The target is 50S ribosomal protein L6 from the Microgenomates group. Its site consists of an exposed strand, the flanking loops and one face of a neighbouring helix.

Target sequence: MITLFNLVKGVTVGWTRTLELAGVGFRATVVNMNLVLTVGFSHEVTIAPPTGITFTIAEGKIVVTGIDKQLVGQVAANIRNVKKPEPYKGKGIKYLGEHIRKKAGKSAKAIGGAASTGAAK

Starting minibinder, 77 residues: GGPSDMAVTYKGPPPEEMKEVARNIVDNMLERGYEEEALRMLRRSMARMSPRQRAEVEPHFEALMRRVRRRIRRRHQ

In silico complex, binder last:
Amino acid sequence: MITLFNLVKGVTVGWTRTLELAGVGFRATVVNMNLVLTVGFSHEVTIAPPTGITFTIAEGKIVVTGIDKQLVGQVAANIRNVKKPEPYKGKGIKYLGEHIRKKAGKSAKAIGGAASTGAAK
Amino acid sequence: GGPSDMAVTYKGPPPEEMKEVARNIVDNMLERGYEEEALRMLRRSMARMSPRQRAEVEPHFEALMRRVRRRIRRRHQ
């Protein structure tokens, strides 16, 4: 049931996945149908959409649209993997509404050393 | 058509960060069963680069493609 219904919806309405940028100076635009990302690298990253996918920018967010739900999901995941959210500062590309886990401090494995010289001494 | 014609490029010489981004994307695609599509994405990404940019990343992309091909072969054993 869901498979046939998803196919019909995809042809007429399209499936969407929305990503947002976390970080000062991080931006996304669409140029000649390509997604152009400014996300802290030394230069811009450009992503050409596969056939059946459209990129748009809405309220500063990246909207991935297509007729194939799994393809939309995969493309959205690939965009997020360009700059995954940082655990400490939370900067990166995240799914809309994604809660970014913050690391509160050093790992519990810090008992092995009071300083960085633990392995030497 | 389809997911295989996605491509990723940089506006200048590819930095070392681009190699890690490509690995992350490929690993995610393999996890989700898109092995053949990962091969095509890597080829299409290189095709969009200048010859100089391509030469810089090509050994890395070829290594990624060999890893993907090994996974495909294991799946079919």

Binder A7 and T9 pair with the target strand, while the binder's first helix runs from target F41 to Q74. All structures here are predicted, and every binding outcome is computed from them rather than measured. Substitutions are always in the binder, and each variant is built on the best design so far, the parent.

The first variant is N28S+M29Y. N28 hydrogen-bonds to target Q74, and M29 only grazes target Q74 and N78. Applied to the parent, the pair is predicted to disfavor binding. No reliable pose emerges, so the effects of the shorter serine and bulkier tyrosine cannot be traced.

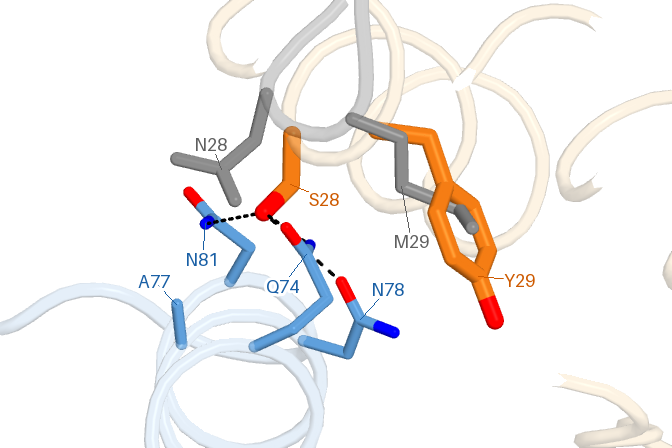
N28S+M29Y near target Q74, A77, N78 and N81, with old side chains gray, new ones orange and target residues blue. Throughout, dashed lines are the polar contacts of just the one model drawn; the text follows the consensus of the predictions, so the two can differ.

M6L+T9D changes M6, which rests on target I47, P50 and N78, and T9, whose backbone pairs with target T46. Per the model, this probably lowers affinity sharply. The binder's placement becomes uncertain. Aspartate is a poor strand former and may weaken the pairing, but leucine could also contribute.

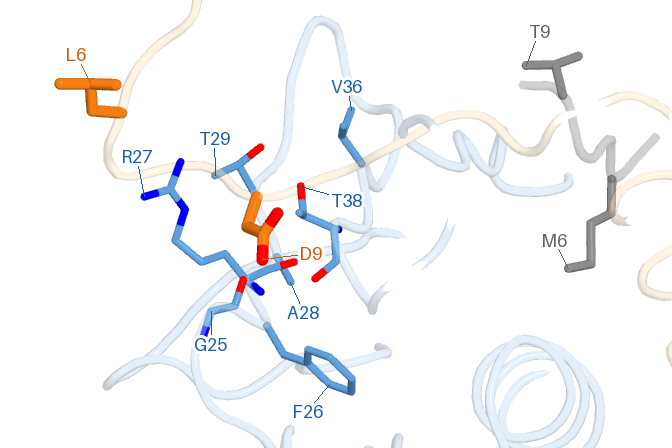
M6L+T9D laid onto the parent's pose, with target G25 to T29, V36 and T38.

M6F alone puts an aromatic ring where methionine meets target I47, P50 and N78. The predicted outcome is a loss of affinity. With no dependable pose, it is only a guess that this patch prefers a flexible, unbranched side chain.

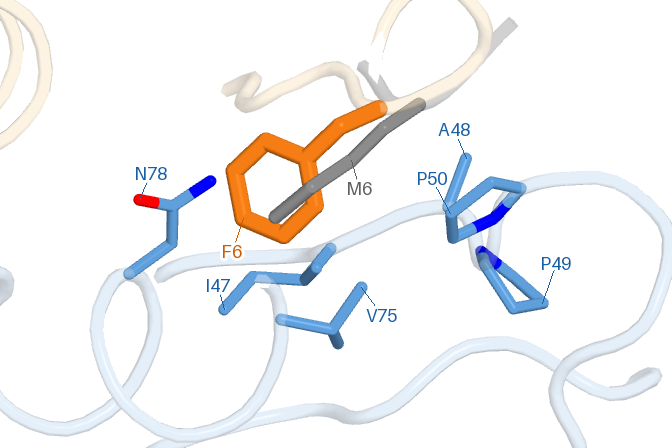
M6F beside target I47, P50, V75 and N78.

S4G removes a loop side chain that has no lasting target contact. The substitution strongly favors modelled binding, and this variant becomes the parent. G4 makes no steady contact either, but binder P3 gains packing on target Q74. Binder D5 loses a hydrogen bond to target T51, and binder K11 its salt bridge to target E44. Glycine may allow a backbone shape that seats the loop better.

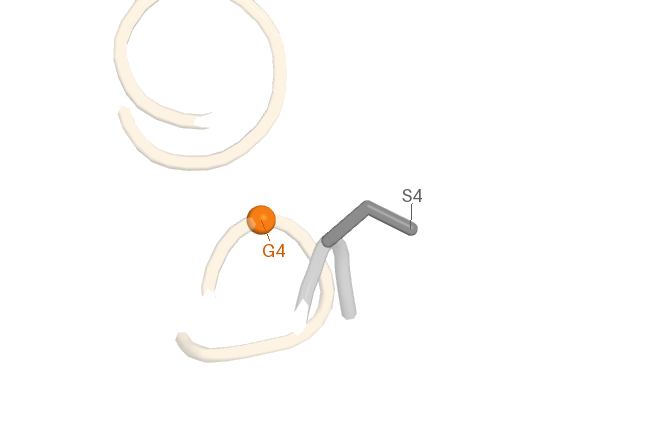
S4G, with no target residue near enough to draw.

In A7T+I25V, the original alanine pairs with the backbone of target A48, and the isoleucine lies against target N78. The model suggests that affinity falls steeply. Both contacts survive, but binder P15 leaves target H43 and binder R48 leaves target A48. A shift in seating is plausible, though neither substitution can be singled out.

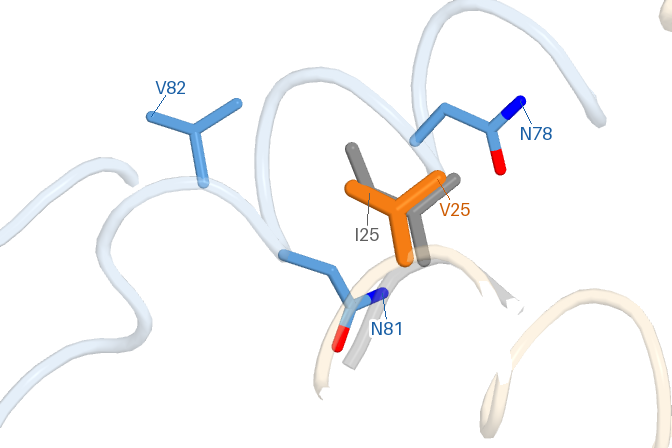
I25V facing target N78, N81 and V82.

P13V replaces a loop proline whose backbone hydrogen-bonds to target H43. The prediction is a gain of affinity, and V13 is carried forward. Valine packs against H43, while binder E17 gains a hydrogen bond to target S42 and binder E20 reaches target F41. Binder K11 loses its backbone pairing, and binder P15 and R48 their packing. Releasing the proline's constraint may let the helix settle against this target loop.

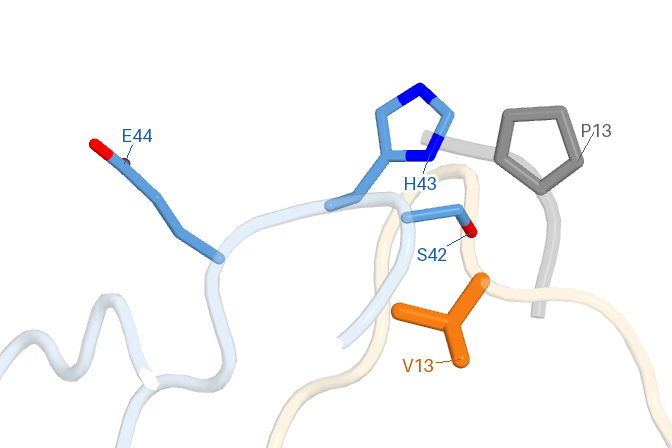
P13V beside target S42, H43 and E44.

D5G+M6F alters two residues that lean on target P50, with M6 also touching target I47 and N78. Together they are expected to disfavor binding. G5 scarcely reaches the target. F6 adds target V75, but binder P3 loses its packing and binder N28 its hydrogen bond to target Q74. The loop may rearrange at the expense of these contacts.

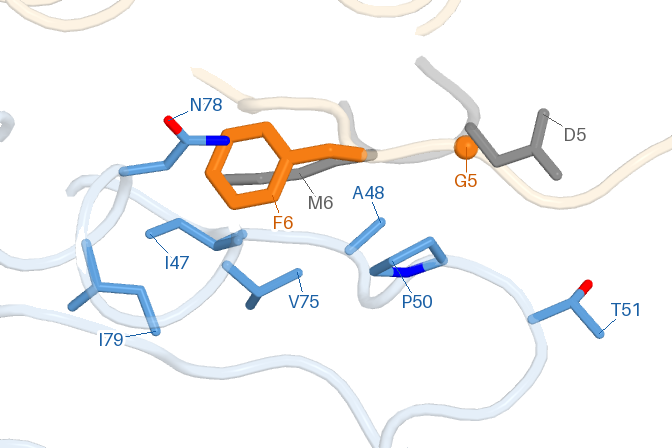
D5G+M6F near target I47, P50, T51, V75 and N78.

Y10V shortens a residue lying against target V45. By the model's estimate, it probably reduces affinity greatly. V10 still touches V45, and binder R48 regains target A48, but binder E20 loses target F41. Tyrosine's bulk may support the junction between strand and helix, although the contacts hardly explain so large an effect.

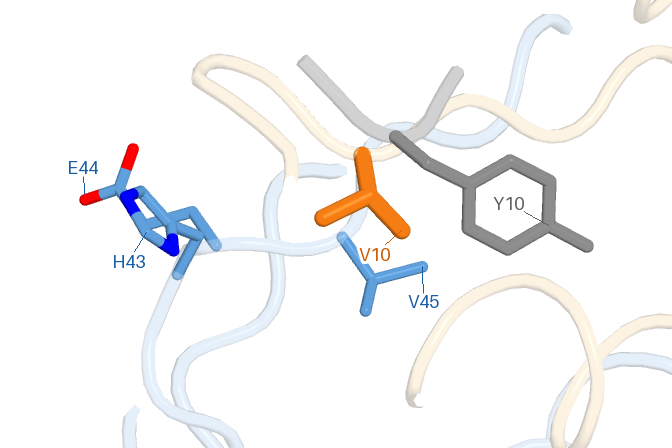
Y10V alongside target H43, E44 and V45.

V21I+E37D changes V21, which sits against target F41 and V82, and E37, which has no stable target contact. The computed outcome is a gain of affinity, and both substitutions enter the parent. I21 keeps valine's partners and adds target V45, while binder P14 picks up target S42. D37 remains off the interface. Better filling of the hydrophobic patch by one extra carbon is the likely reason, but no variant separates the two changes.

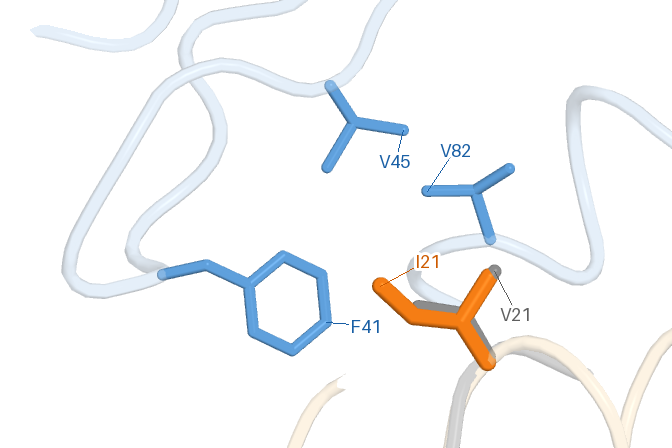
V21I among target F41, V45 and V82.

P3M+M6F replaces the proline on target L71 and Q74 and the methionine on target I47, P50 and N78. On this parent, the pair heavily disfavors predicted binding. Both new side chains reach target V75, and binder D5 regains a hydrogen bond to target T51, but F6 lacks the P50 contact. Two larger residues may be competing for the same space.

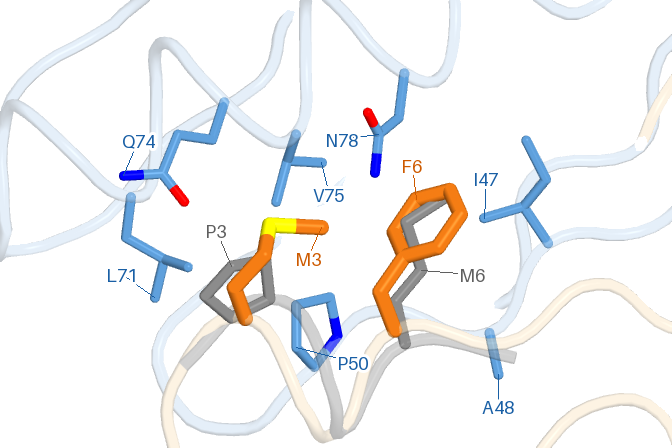
P3M+M6F near target I47, P50, L71, Q74, V75 and N78.

Next is D5W+E17L. D5 touches target P50, while E17 lies on target F41 and hydrogen-bonds to both the backbone and side chain of target S42. According to the model, affinity probably drops a long way. The pose is unresolved. Leucine cannot make glutamate's side-chain hydrogen bonds, which may matter, as may tryptophan's bulk.

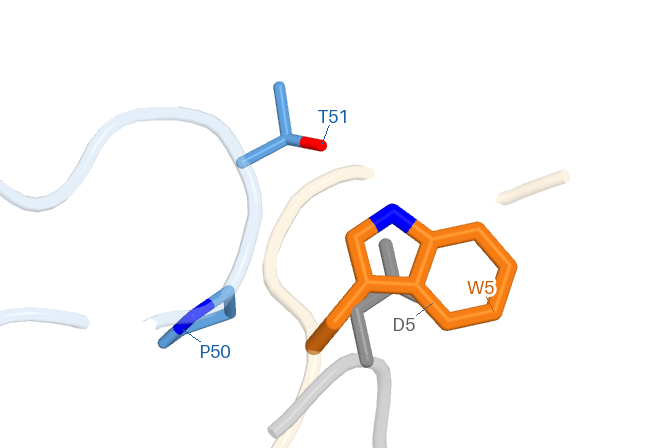
D5W laid onto the parent's pose, beside target P50 and T51.

P3M+D5G changes the loop residues resting on target L71 and Q74 and on target P50, respectively. The predicted result is a large loss of affinity. M3 retains proline's partners, whereas G5 only brushes the target. Losing a proline and adding a glycine next to binder G4 may leave the loop too flexible.

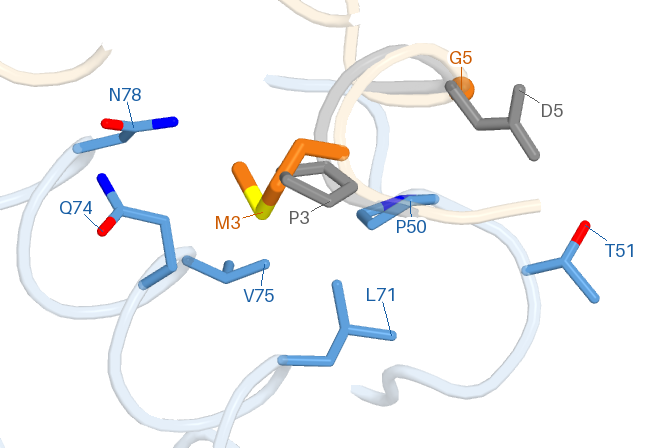
P3M+D5G near target P50, T51, L71 and Q74.

M6F returns alone on the current parent, where methionine still contacts target I47, P50 and N78. It is computed to disfavor binding. The ring keeps those partners and adds target V75 and I79, and binder T9 gains packing on target T46. These contacts do not explain the loss; a rigid ring may simply fit less well.

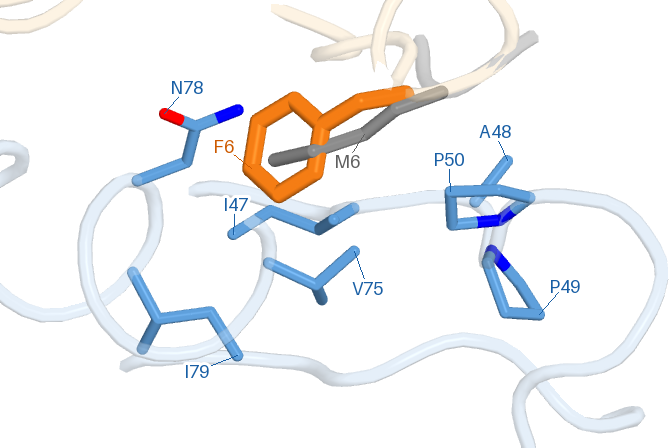
M6F among target I47, P50, V75, N78 and I79.

P3M alone replaces the proline lying on target L71 and Q74. Per the model, it probably lowers affinity. Methionine keeps both contacts and extends to target V75 and N78, which suggests that proline's backbone restraint is worth more than extra reach.

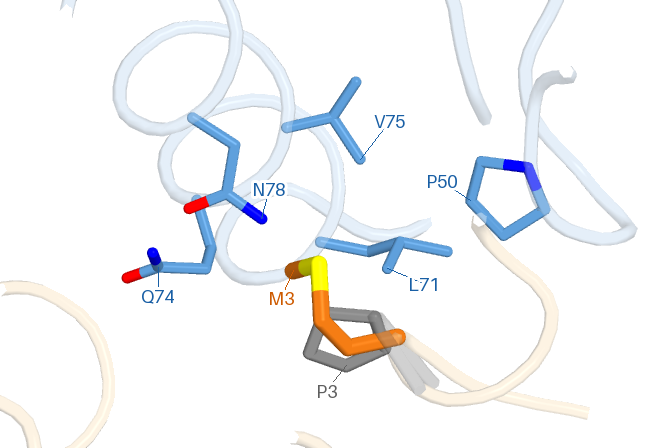
P3M facing target L71, Q74, V75 and N78.

R48F changes an arginine in the binder's second helix that just skims target N34 and A48. The prediction is a large loss of affinity. F48 finds no lasting contact, binder V8 gains target I47, and binder P14 loses target S42. A charged side chain may suit this peripheral position better, but the contacts leave the cause unclear.

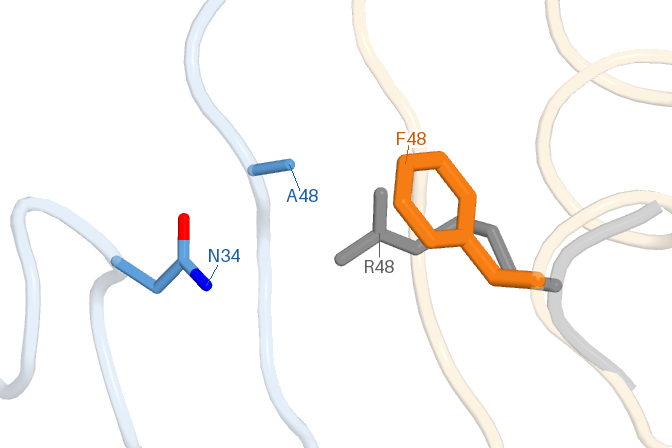
Binder R48F near target N34 and A48.

D5G+N28S shortens D5, which rests on target P50, and N28, which hydrogen-bonds to target Q74 and lies against target N81. Applied to the parent, the pair disfavors modelled binding. G5 makes only glancing contact, and S28 keeps the hydrogen bond but loses N81. Binder I25 also loses N81, and binder P14 loses target S42. New packing by binder N24 and M29, on target K84 and Q74 respectively, apparently does not compensate.

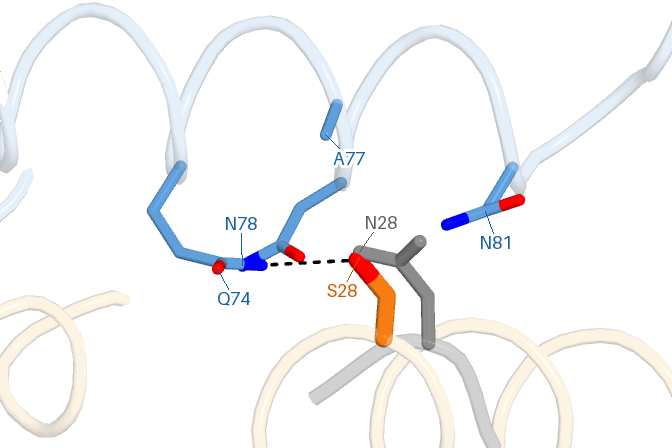
N28S facing target Q74, A77, N78 and N81.

The best design overall carries S4G+P13V+V21I+E37D. It is predicted to bind far better than the start, and its interface is modelled with confidence.

Final sequence: GGPGDMAVTYKGVPPEEMKEIARNIVDNMLERGYEEDALRMLRRSMARMSPRQRAEVEPHFEALMRRVRRRIRRRHQ

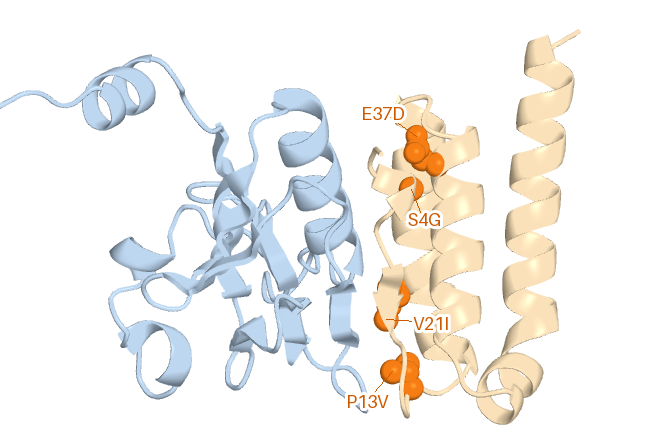
The final complex, with the target pale blue, the binder pale orange and side chains that differ from the start as orange spheres.

The predictions favor a binder that pairs its backbone at positions 7 and 9 with target A48 and T46 and lays a helix alongside. On that helix, they favor a hydrophobic residue such as I21 against target F41, V45 and V82, with binder I25 and M29 covering target N78. Polar side chains complete the face: binder E17, N24 and N28 hydrogen-bond to target S42, N81 and Q74, respectively. In the binder's loops, the preferences are proline at 3, glycine at 4, methionine at 6, tyrosine over valine at 10, and valine over proline at 13.

The predictions argue against methionine at 3 and phenylalanine at 6, even though both can touch more of the target, and against phenylalanine in place of binder R48. Binder D5, E17 and N28 also seem worth keeping, although the evidence there comes only from paired substitutions.